The target is a Fido domain-containing protein from Hyphomicrobiales.

Target sequence: MSGWRFLDREIALAIHEHVLAAHGGSVGVISEEALEGALRRPLDLARAAPRCDAARLAAATAAGFIRNHPFMQGKKRVALVALELFLADNGYDLAASDEELFVVMSQFAGREIEEEVLAGWVRDHVVSRAARGDRMRA

Starting nanobody: QWQLVESGGGLVQAGGSLRLSCTASGFTFRIDGIGWYRQTAGNEREWVAFIFDDGITRYADSVKGRFTISRDNAKNTVYLQMNSLKPEDTAVYYCAATTGDDDDELHWGQGTPVTVSS

Modelled complex:
């Protein structure tokens, strides 16, 4: 049994609606099969490789939205938000700005880097909340 | 500056075929995806088919198996081959494109009317 919390369809659709409201567009899901595949991608990876880390799974989460094209518009921004949310839901912070993440996501979308390189970038910028030296009481 | 010019629309009997063309010109940035929407009077535009820069294609359920989208990069042209046409395919067909710099924005052509008679 995996201890990871994965994004579901309702959360993915909520992210996409937010992105469309901020940037325009009205077309929702253009392939349910592609969306289902994108959502399964990190889950299937965790099952096949039980020792993979949060960074690898976060990269897989983003990759599904970029490579499967479940949305016509906003897929890079959806992938960015989905990656951040996956990390947050699993007890990690990303020590990088949204602008830095968008640049690397654009490189991935344009095939300048592949998923393994994206995972490496995430790994270099992720911080576990438990590993931080500063903890709030209560 | 940007132009998407559609052609190939017309009148056709049910069961027939048409091929629509969309030629893109004047773009200074990479087009991330290009495809087709259609609109009937009094309704919002509905997407039909789309081809992305990596060659992946997507189709609305109502046209899967009947329509095929393809691209000729040398001519900056996208084609929509429409087979087994039905009266419900009657609409104005619009070419639409999104760019890599502005992937949340669609850019539209002027439209080409298609009428499918029963």
């Amino acid at each position: 049994m995996s201890g990871w919390r994965f994004l579901d369809r309702e959360i993915a659709l909520a992210i996409h609606e937010h992105v469309l409201a901020a940037h325009g567009g009205s077309v929702g899901v253009i392939s349910e099969e592609a969306l289902e595949g994108a959502l399964r991608r990190p889950l299937d990876l965790a099952r096949a490789a039980p020792r993979c880390d949060a960074a690898r799974l976060a990269a897989a989460t983003a990759a599904g939205f970029i490579r499967n094209h479940p949305f016509m518009q906003g897929k890079k921004r959806v992938a960015l938000v989905a990656l951040e949310l996956f990390l947050a839901d699993n007890g990690y912070d990303l020590a990088a700005s949204d602008e830095e993440l968008f640049v690397v996501m654009s490189q991935f979308a344009g095939r300048e880097i592949e998923e393994e390189v994206l995972a490496g970038w995430v790994r270099d910028h992720v911080v576990s909340r438990a590993a931080r030296g500063d903890r709030m009481r209560a | 500056q940007w132009q998407l010019v559609e052609s190939g629309g017309g009148l056709v009997q049910a069961g027939g075929s048409l091929r629509l063309s969309c030629t893109a010109s004047g773009f200074t940035f990479r087009i991330d995806g290009i495809g087709w929407y259609r609109q009937t009077a009094g309704n919002e535009r509905e997407w039909v088919a789309f081809i992305f820069d990596d060659g992946i294609t997507r189709y609305a359920d109502s046209v899967k198996g009947r329509f095929t989208i393809s691209r000729d990069n040398a001519k900056n042209t996208v084609y929509l081959q429409m087979n087994s046409l039905k009266p419900e395919d009657t609409a104005v067909y619009y070419c639409a494109a999104t760019t890599g710099d502005d992937d949340d924005e669609l850019h539209w052509g002027q439209g080409t009317p298609v009428t499918v008679s029963s």

All structures and changes in binding described here are computed predictions, not measurements.

Problem. The first candidate is D54L/E105L. In the binder, Asp54 of CDR2 hydrogen-bonds to target His69, and Glu105 of CDR3 only grazes target Gln73. How does it compare with the starting design?

Solution. It ranks about the same, so the starting design remains the incumbent. Leu54 gives up the hydrogen bond and brushes target Arg111, while Leu105 still grazes target Gln73. Binder Tyr37 leaves target Met72, but binder Asp103 gains a hydrogen bond to target His23, so the changes may offset one another.

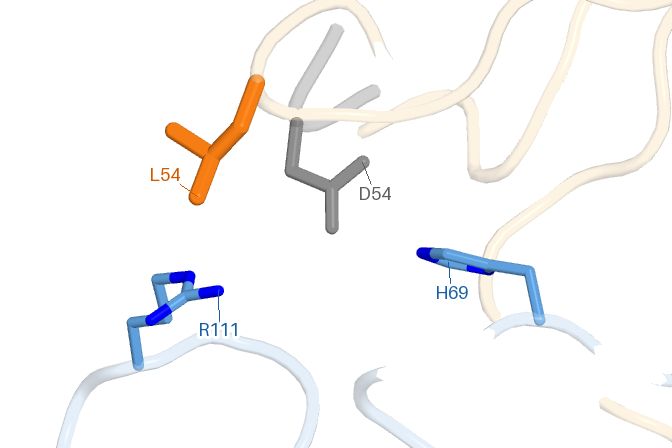
D54L beside target His69 and Arg111, with the old side chain gray, the new one orange and target residues blue. Here and below, any dashes link polar atoms that lie close in one sampled model; the text goes by what most predictions agree on, which may be fewer bonds.

Problem. Phe52 in CDR2 rests against target Ile30 and His69. Asp104 in CDR3 hydrogen-bonds through its backbone to target Gln73 and also bonds to the backbone of target Gly74. What does F52L/D104K do?

Solution. It brings a large predicted loss, and the binder cannot be placed reliably on the target. Removing the aromatic ring or reversing the charge could each be responsible.

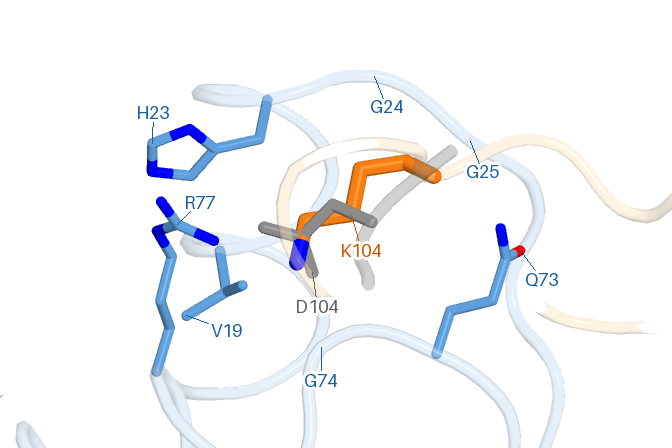
D104K among target His23, Gln73, Gly74 and Arg77.

Problem. Arg58 in CDR2 lies along target Ile30 and Ser31 and hydrogen-bonds to the target backbone at Asn68 and His69. How does R58L fare?

Solution. This candidate ranks far worse, with no dependable binding geometry. Leucine can pack, but its side chain cannot donate hydrogen bonds, which suggests that the polar link to the target backbone matters.

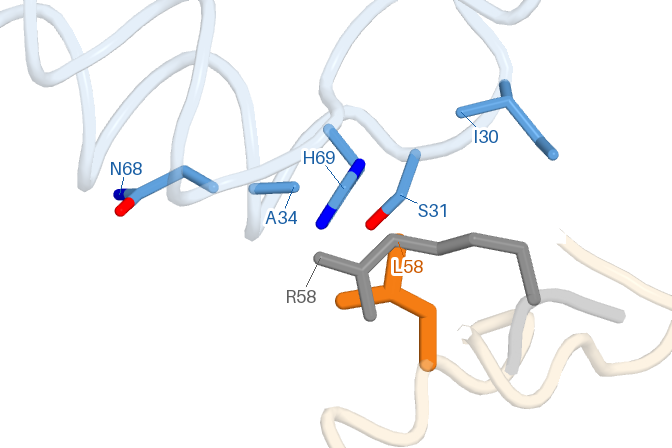
R58L near target Ile30, Ser31, Asn68 and His69.

Problem. D32I/R58Y replaces the same arginine together with Asp32 in CDR1, which forms a salt bridge with target Lys75. Where does it rank?

Solution. The predicted loss is large, and the arrangement of the complex is uncertain. Isoleucine cannot form the salt bridge, and tyrosine may be the wrong shape to reproduce arginine's hydrogen bonds, but the two effects cannot be separated.

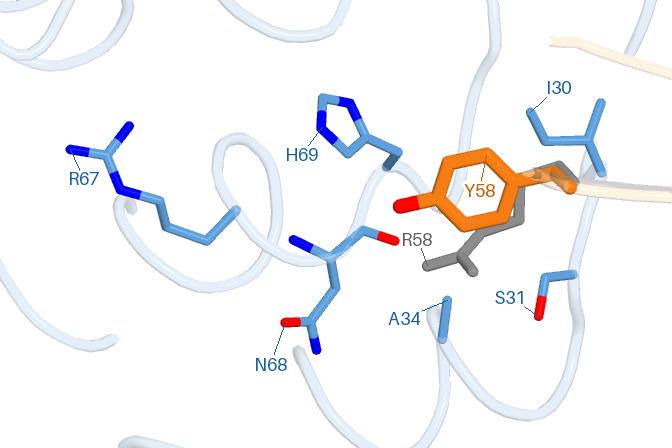
R58Y, laid onto the earlier design's pose, near target Ile30, Ser31, Asn68 and His69.

Problem. Neither Gly33 in CDR1 nor Asp102 in CDR3 touches the target consistently. What follows from G33A/D102N?

Solution. A predicted gain makes this candidate the incumbent. The new residues also lack lasting contacts, but binder Asp103 now packs against target Arg77 and forms a salt bridge with it, while binder Asp32 loses its bridge to target Lys75. The benefit is probably indirect: alanine may restrict the backbone, or removing a charge may rearrange the acidic CDR3.

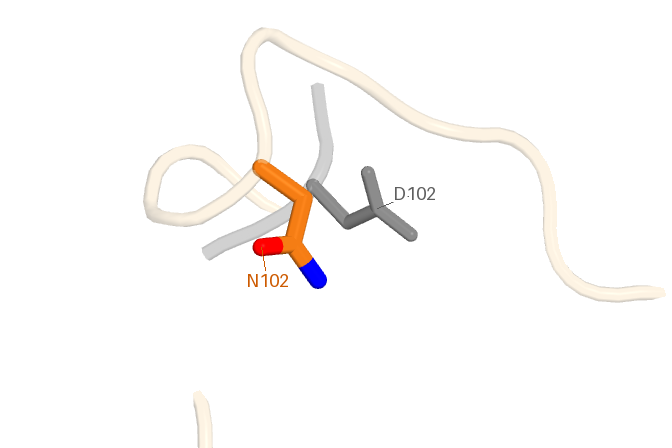
D102N, with no target residue near enough to be drawn.

Problem. Arg30 in CDR1 skims target Ala109 and Gly110, and binder Asp54 both packs against and hydrogen-bonds to target His69. How does R30L/D54L compare with the incumbent?

Solution. It ranks far worse. The binder shifts, leaving Leu30 without a steady partner and Leu54 against target Arg111. Binder Asp53 bonds to target His69 and Arg111, and the Asp32 salt bridge returns, but binder Ile56 leaves target His69 and binder Asp103 leaves target Arg77. Since D54L is tolerated in the first candidate, its cost may depend on context, or R30L may contribute.

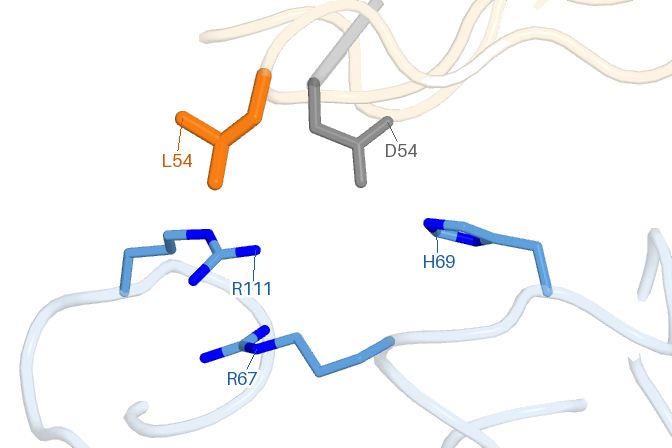
D54L with target Arg67, His69 and Arg111.

Problem. Phe50 in CDR2 presses against target Met72. What is the effect of F50T?

Solution. The candidate ranks better and becomes the incumbent. Thr50 still meets target Met72, and the binder settles into a new position where its Ala33 reaches that methionine and its Trp47 no longer does. Binder Thr98 meets target Gln73, and binder Asp103 trades target Arg77 for the backbone of target Lys75. The smaller side chain plausibly makes room for this reseating.

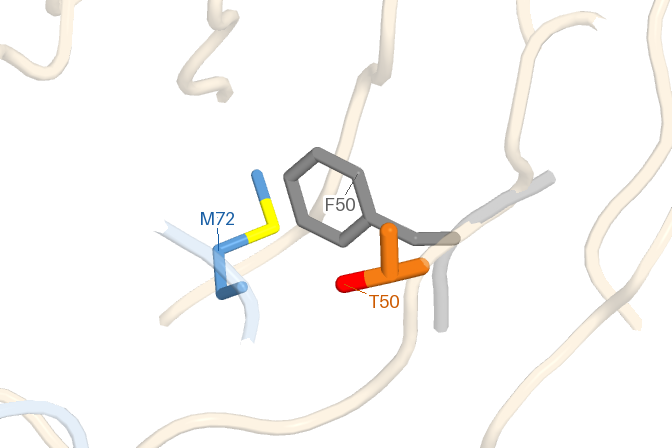
F50T beside target Met72.

Problem. F52Y adds a hydroxyl to the binder ring that sits against target Ile30 and His69. How does the ranking respond?

Solution. The result is a predicted loss. Tyr52 keeps that packing and adds a hydrogen bond to the backbone of target Phe71, and binder Trp47 gains contact with target Val27. However, binder Asp104 loses a hydrogen bond to target His23. Accommodating the hydroxyl may cost more than its new bond returns.

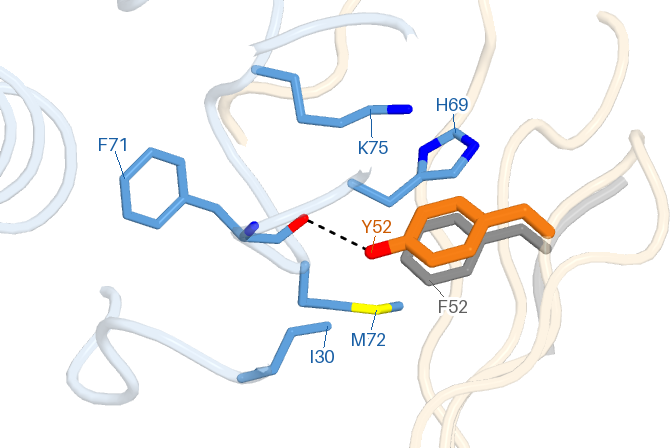
F52Y among target Ile30, His69 and Phe71.

Problem. Asn102 in CDR3 makes only glancing contact with target Lys76. What happens with N102G?

Solution. A large predicted loss follows. Gly102 brushes target Arg77 and Phe102. Next to it, binder Asp103 loses its hold on target Gly74 and the backbone of target Lys75, and binder Asp104 takes up Gly74 instead. Glycine's flexibility probably lets the loop adopt a less favorable shape.

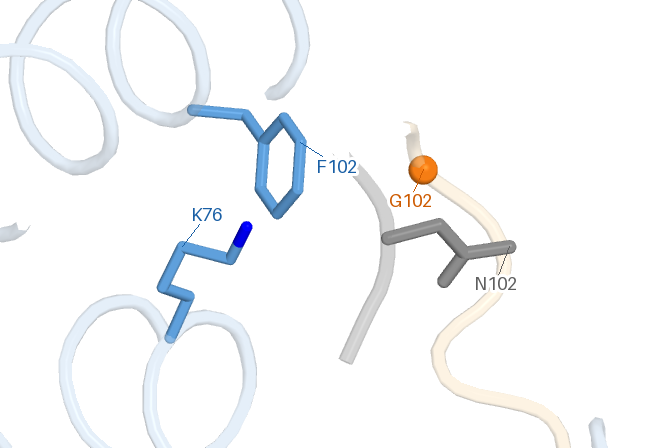
N102G near target Lys76 and Phe102.

Problem. Ile34 in CDR1 hardly reaches target Met72, while binder Asp54 packs and hydrogen-bonds at target His69. How does I34F/D54S do?

Solution. It ranks far worse than the incumbent. Phe34 gains no real contact and Ser54 only grazes target His69, although the binder's Asp32 salt bridge returns and its Thr50 meets target Ile30. Serine may be too short to hold the histidine, or phenylalanine may crowd the binder's own fold.

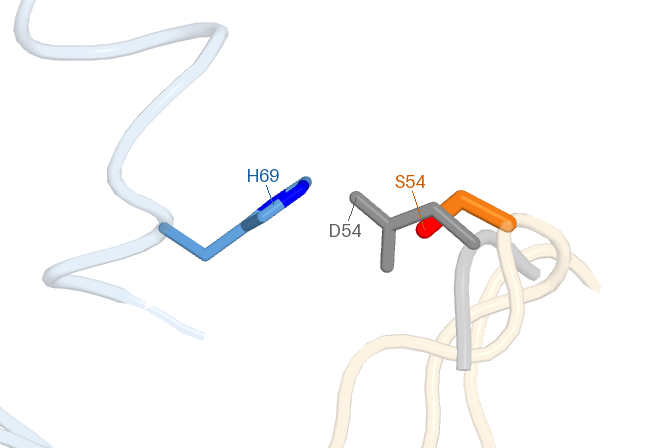
D54S beside target His69.

Problem. D54T/N102Y changes the same partner of target His69, along with the CDR3 asparagine that skims target Lys76. What is the outcome?

Solution. The pair gives a large predicted loss, with no trustworthy placement from which to read contacts. A weakened link to target His69 and a disturbed CDR3 are both plausible causes.

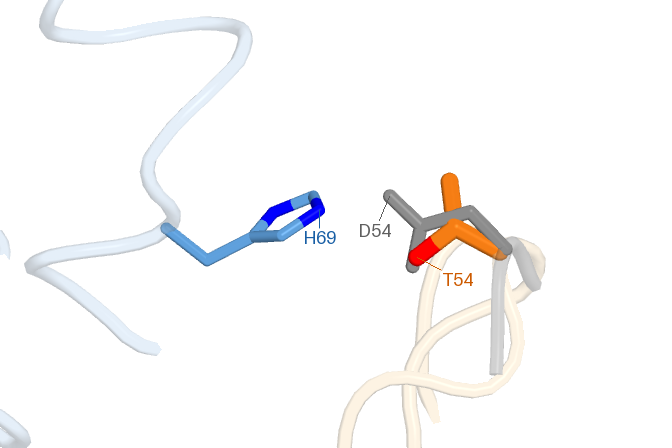
D54T, laid onto the earlier design's pose, beside target His69.

Problem. Gly35 in CDR1 lies just within reach of target Met72. What does the added methyl group of G35A do?

Solution. The ranking is essentially unchanged, and the swap is not kept. Ala35 packs against target Met72 while binder Ala33 stops doing so, apparently an even exchange.

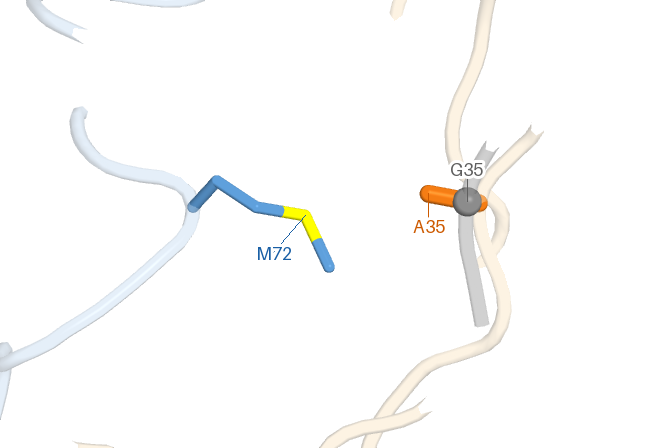
G35A next to target Met72.

Problem. Binder Asp104 now packs against target His23 and Arg77, with a hydrogen bond to the former and a salt bridge to the latter. Its backbone bonds to target Gln73. Where does D104L land?

Solution. It comes out about level, so the incumbent stays. Leu104 keeps the backbone bond and lies against target Val19, His23 and Arg77, while binder Thr98 leaves target Gln73. Nonpolar packing seems to compensate for the lost polar bonds.

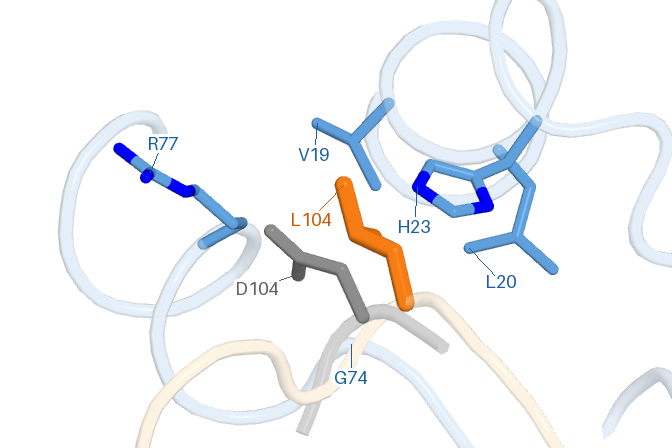
D104L among target Val19, His23 and Arg77.

Problem. F52V puts a small branched side chain where the binder's phenylalanine meets target Ile30 and His69. How does it rank?

Solution. Far worse than the incumbent. Val52 reaches target His69 but not Ile30, and binder Asp54 and Ile56 both lose that histidine. New contacts from binder Asp32, Thr50 and Asp101 do not make up the difference. The ring probably seats this whole stretch of CDR2.

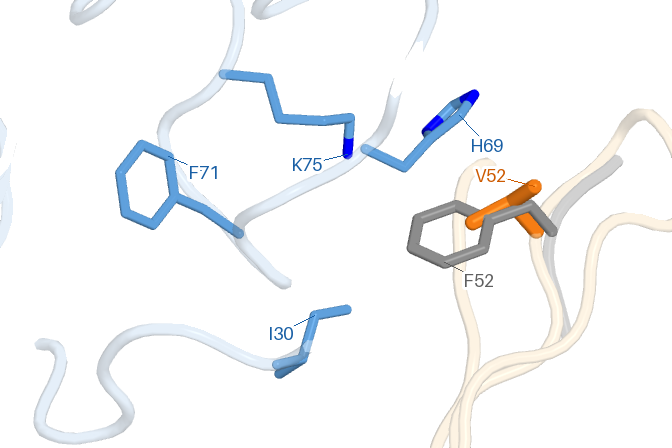
F52V with target Ile30, His69, Phe71 and Lys75.

Problem. I34V shortens the CDR1 isoleucine that lightly touches target Met72. What is predicted?

Solution. There is no clear gain or loss, and the incumbent is retained. Val34 touches the methionine just as lightly. Binder Asp32 regains its salt bridge with target Lys75, which suggests that this bridge alone adds little.

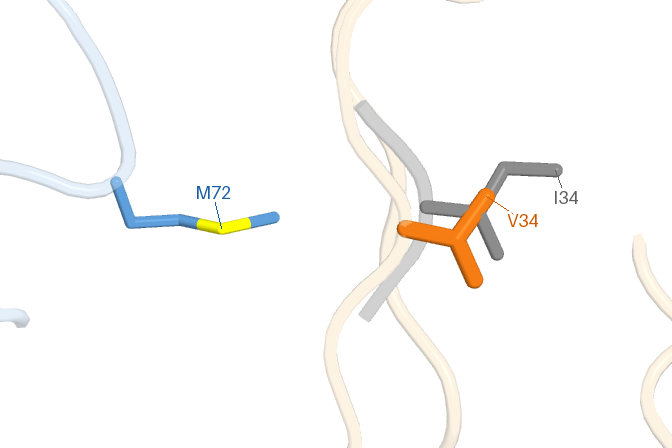
I34V near target Met72.

Problem. Asp103 in CDR3 packs against target Gly74 and Lys76 and hydrogen-bonds along the target backbone from Gly74 to Lys76. Binder Asp54 holds target His69. What comes of D54H/D103W?

Solution. The candidate ranks far worse, and no convincing bound arrangement emerges. Bulky tryptophan is unlikely to replace a carboxylate fitted against backbone, though the swap at position 54 may be just as responsible.

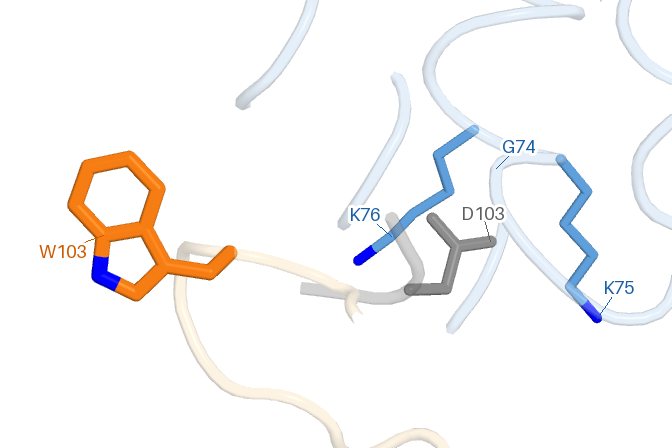
D103W, laid onto the earlier design's pose, with target Gly74, Lys75 and Lys76.

Problem. Binder Arg58 now lies against target Ile30 and Ser31 and hydrogen-bonds to the backbone of target Asn68. Gly100 in CDR3 bonds through its backbone to target Lys76. How does R58H/G100Q fare?

Solution. It yields a predicted gain and takes over as the incumbent. His58 keeps arginine's contacts and also packs against target His69 and hydrogen-bonds to its backbone. Gln100 preserves the bond to target Lys76, and the binder's Asp32 salt bridge returns. A compact polar ring may suit position 58, but glutamine could also steady CDR3, so neither swap earns sole credit.

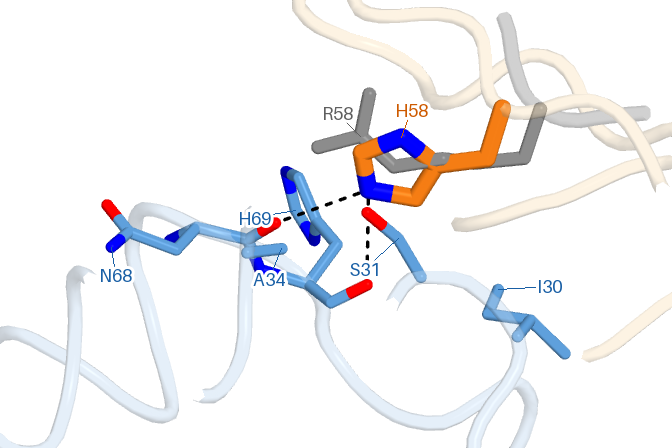
R58H among target Ile30, Ser31, Asn68 and His69.

Problem. Binder Gly35 still only grazes target Met72. What does G35V do?

Solution. It causes a large predicted loss and is dropped. Val35 packs against target Met72, but binder Ala33 and Thr50 both lose it, and binder Asp103 no longer packs against target Lys76. With alanine tolerated here, valine probably exceeds the available room.

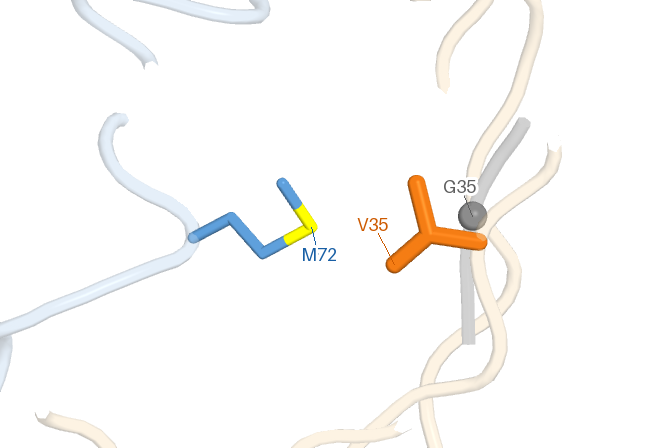
G35V beside target Met72.

The best design overall carries G33A/F50T/R58H/G100Q/D102N. It ranks far better than the start, and its interface is predicted with confidence.

Final sequence: QWQLVESGGGLVQAGGSLRLSCTASGFTFRIDAIGWYRQTAGNEREWVATIFDDGITHYADSVKGRFTISRDNAKNTVYLQMNSLKPEDTAVYYCAATTQDNDDELHWGQGTPVTVSS

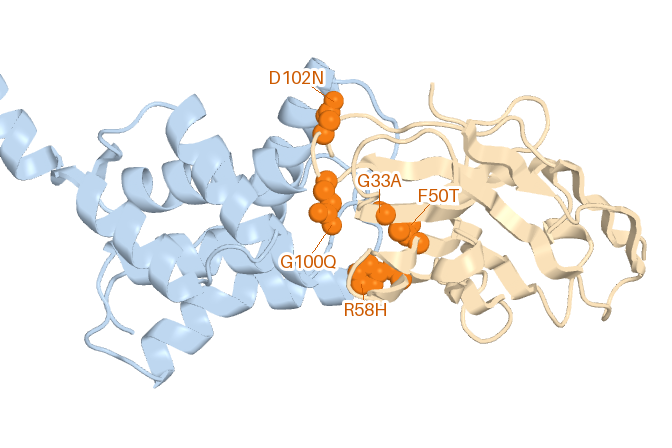
The final complex, with the target pale blue, the binder pale orange and the side chains that differ from the start as orange spheres.

Against target Ile30, Asn68 and His69, the predictions favor a CDR2 that combines packing with hydrogen bonds. Phenylalanine at binder position 52 outranks both tyrosine and valine, with Ile56 packing nearby. Position 58 appears to need a well-placed donor, histidine or arginine, and leucine should be avoided. Asp54 is the safer choice beside target His69, although it is never swapped alone and one replacement is tolerated.

Around target Met72, the predictions favor small binder side chains: Ala33, Thr50, and glycine or alanine at position 35. Added bulk there can displace more than it contributes. Framework Tyr37 and Trp47 cover target Val27 and Ile30, while binder Thr98 and Leu106 meet target Gln73.

Along target Gln73 to Arg77, the predictions favor a CDR3 shaped for hydrogen bonds involving backbone, with Asp103 at its center and no glycine at position 102. Position 104 accepts aspartate or leucine, whereas lysine appears only in a pair that ranks far worse. Throughout, a new contact is worth judging by what it does to the contacts already in place.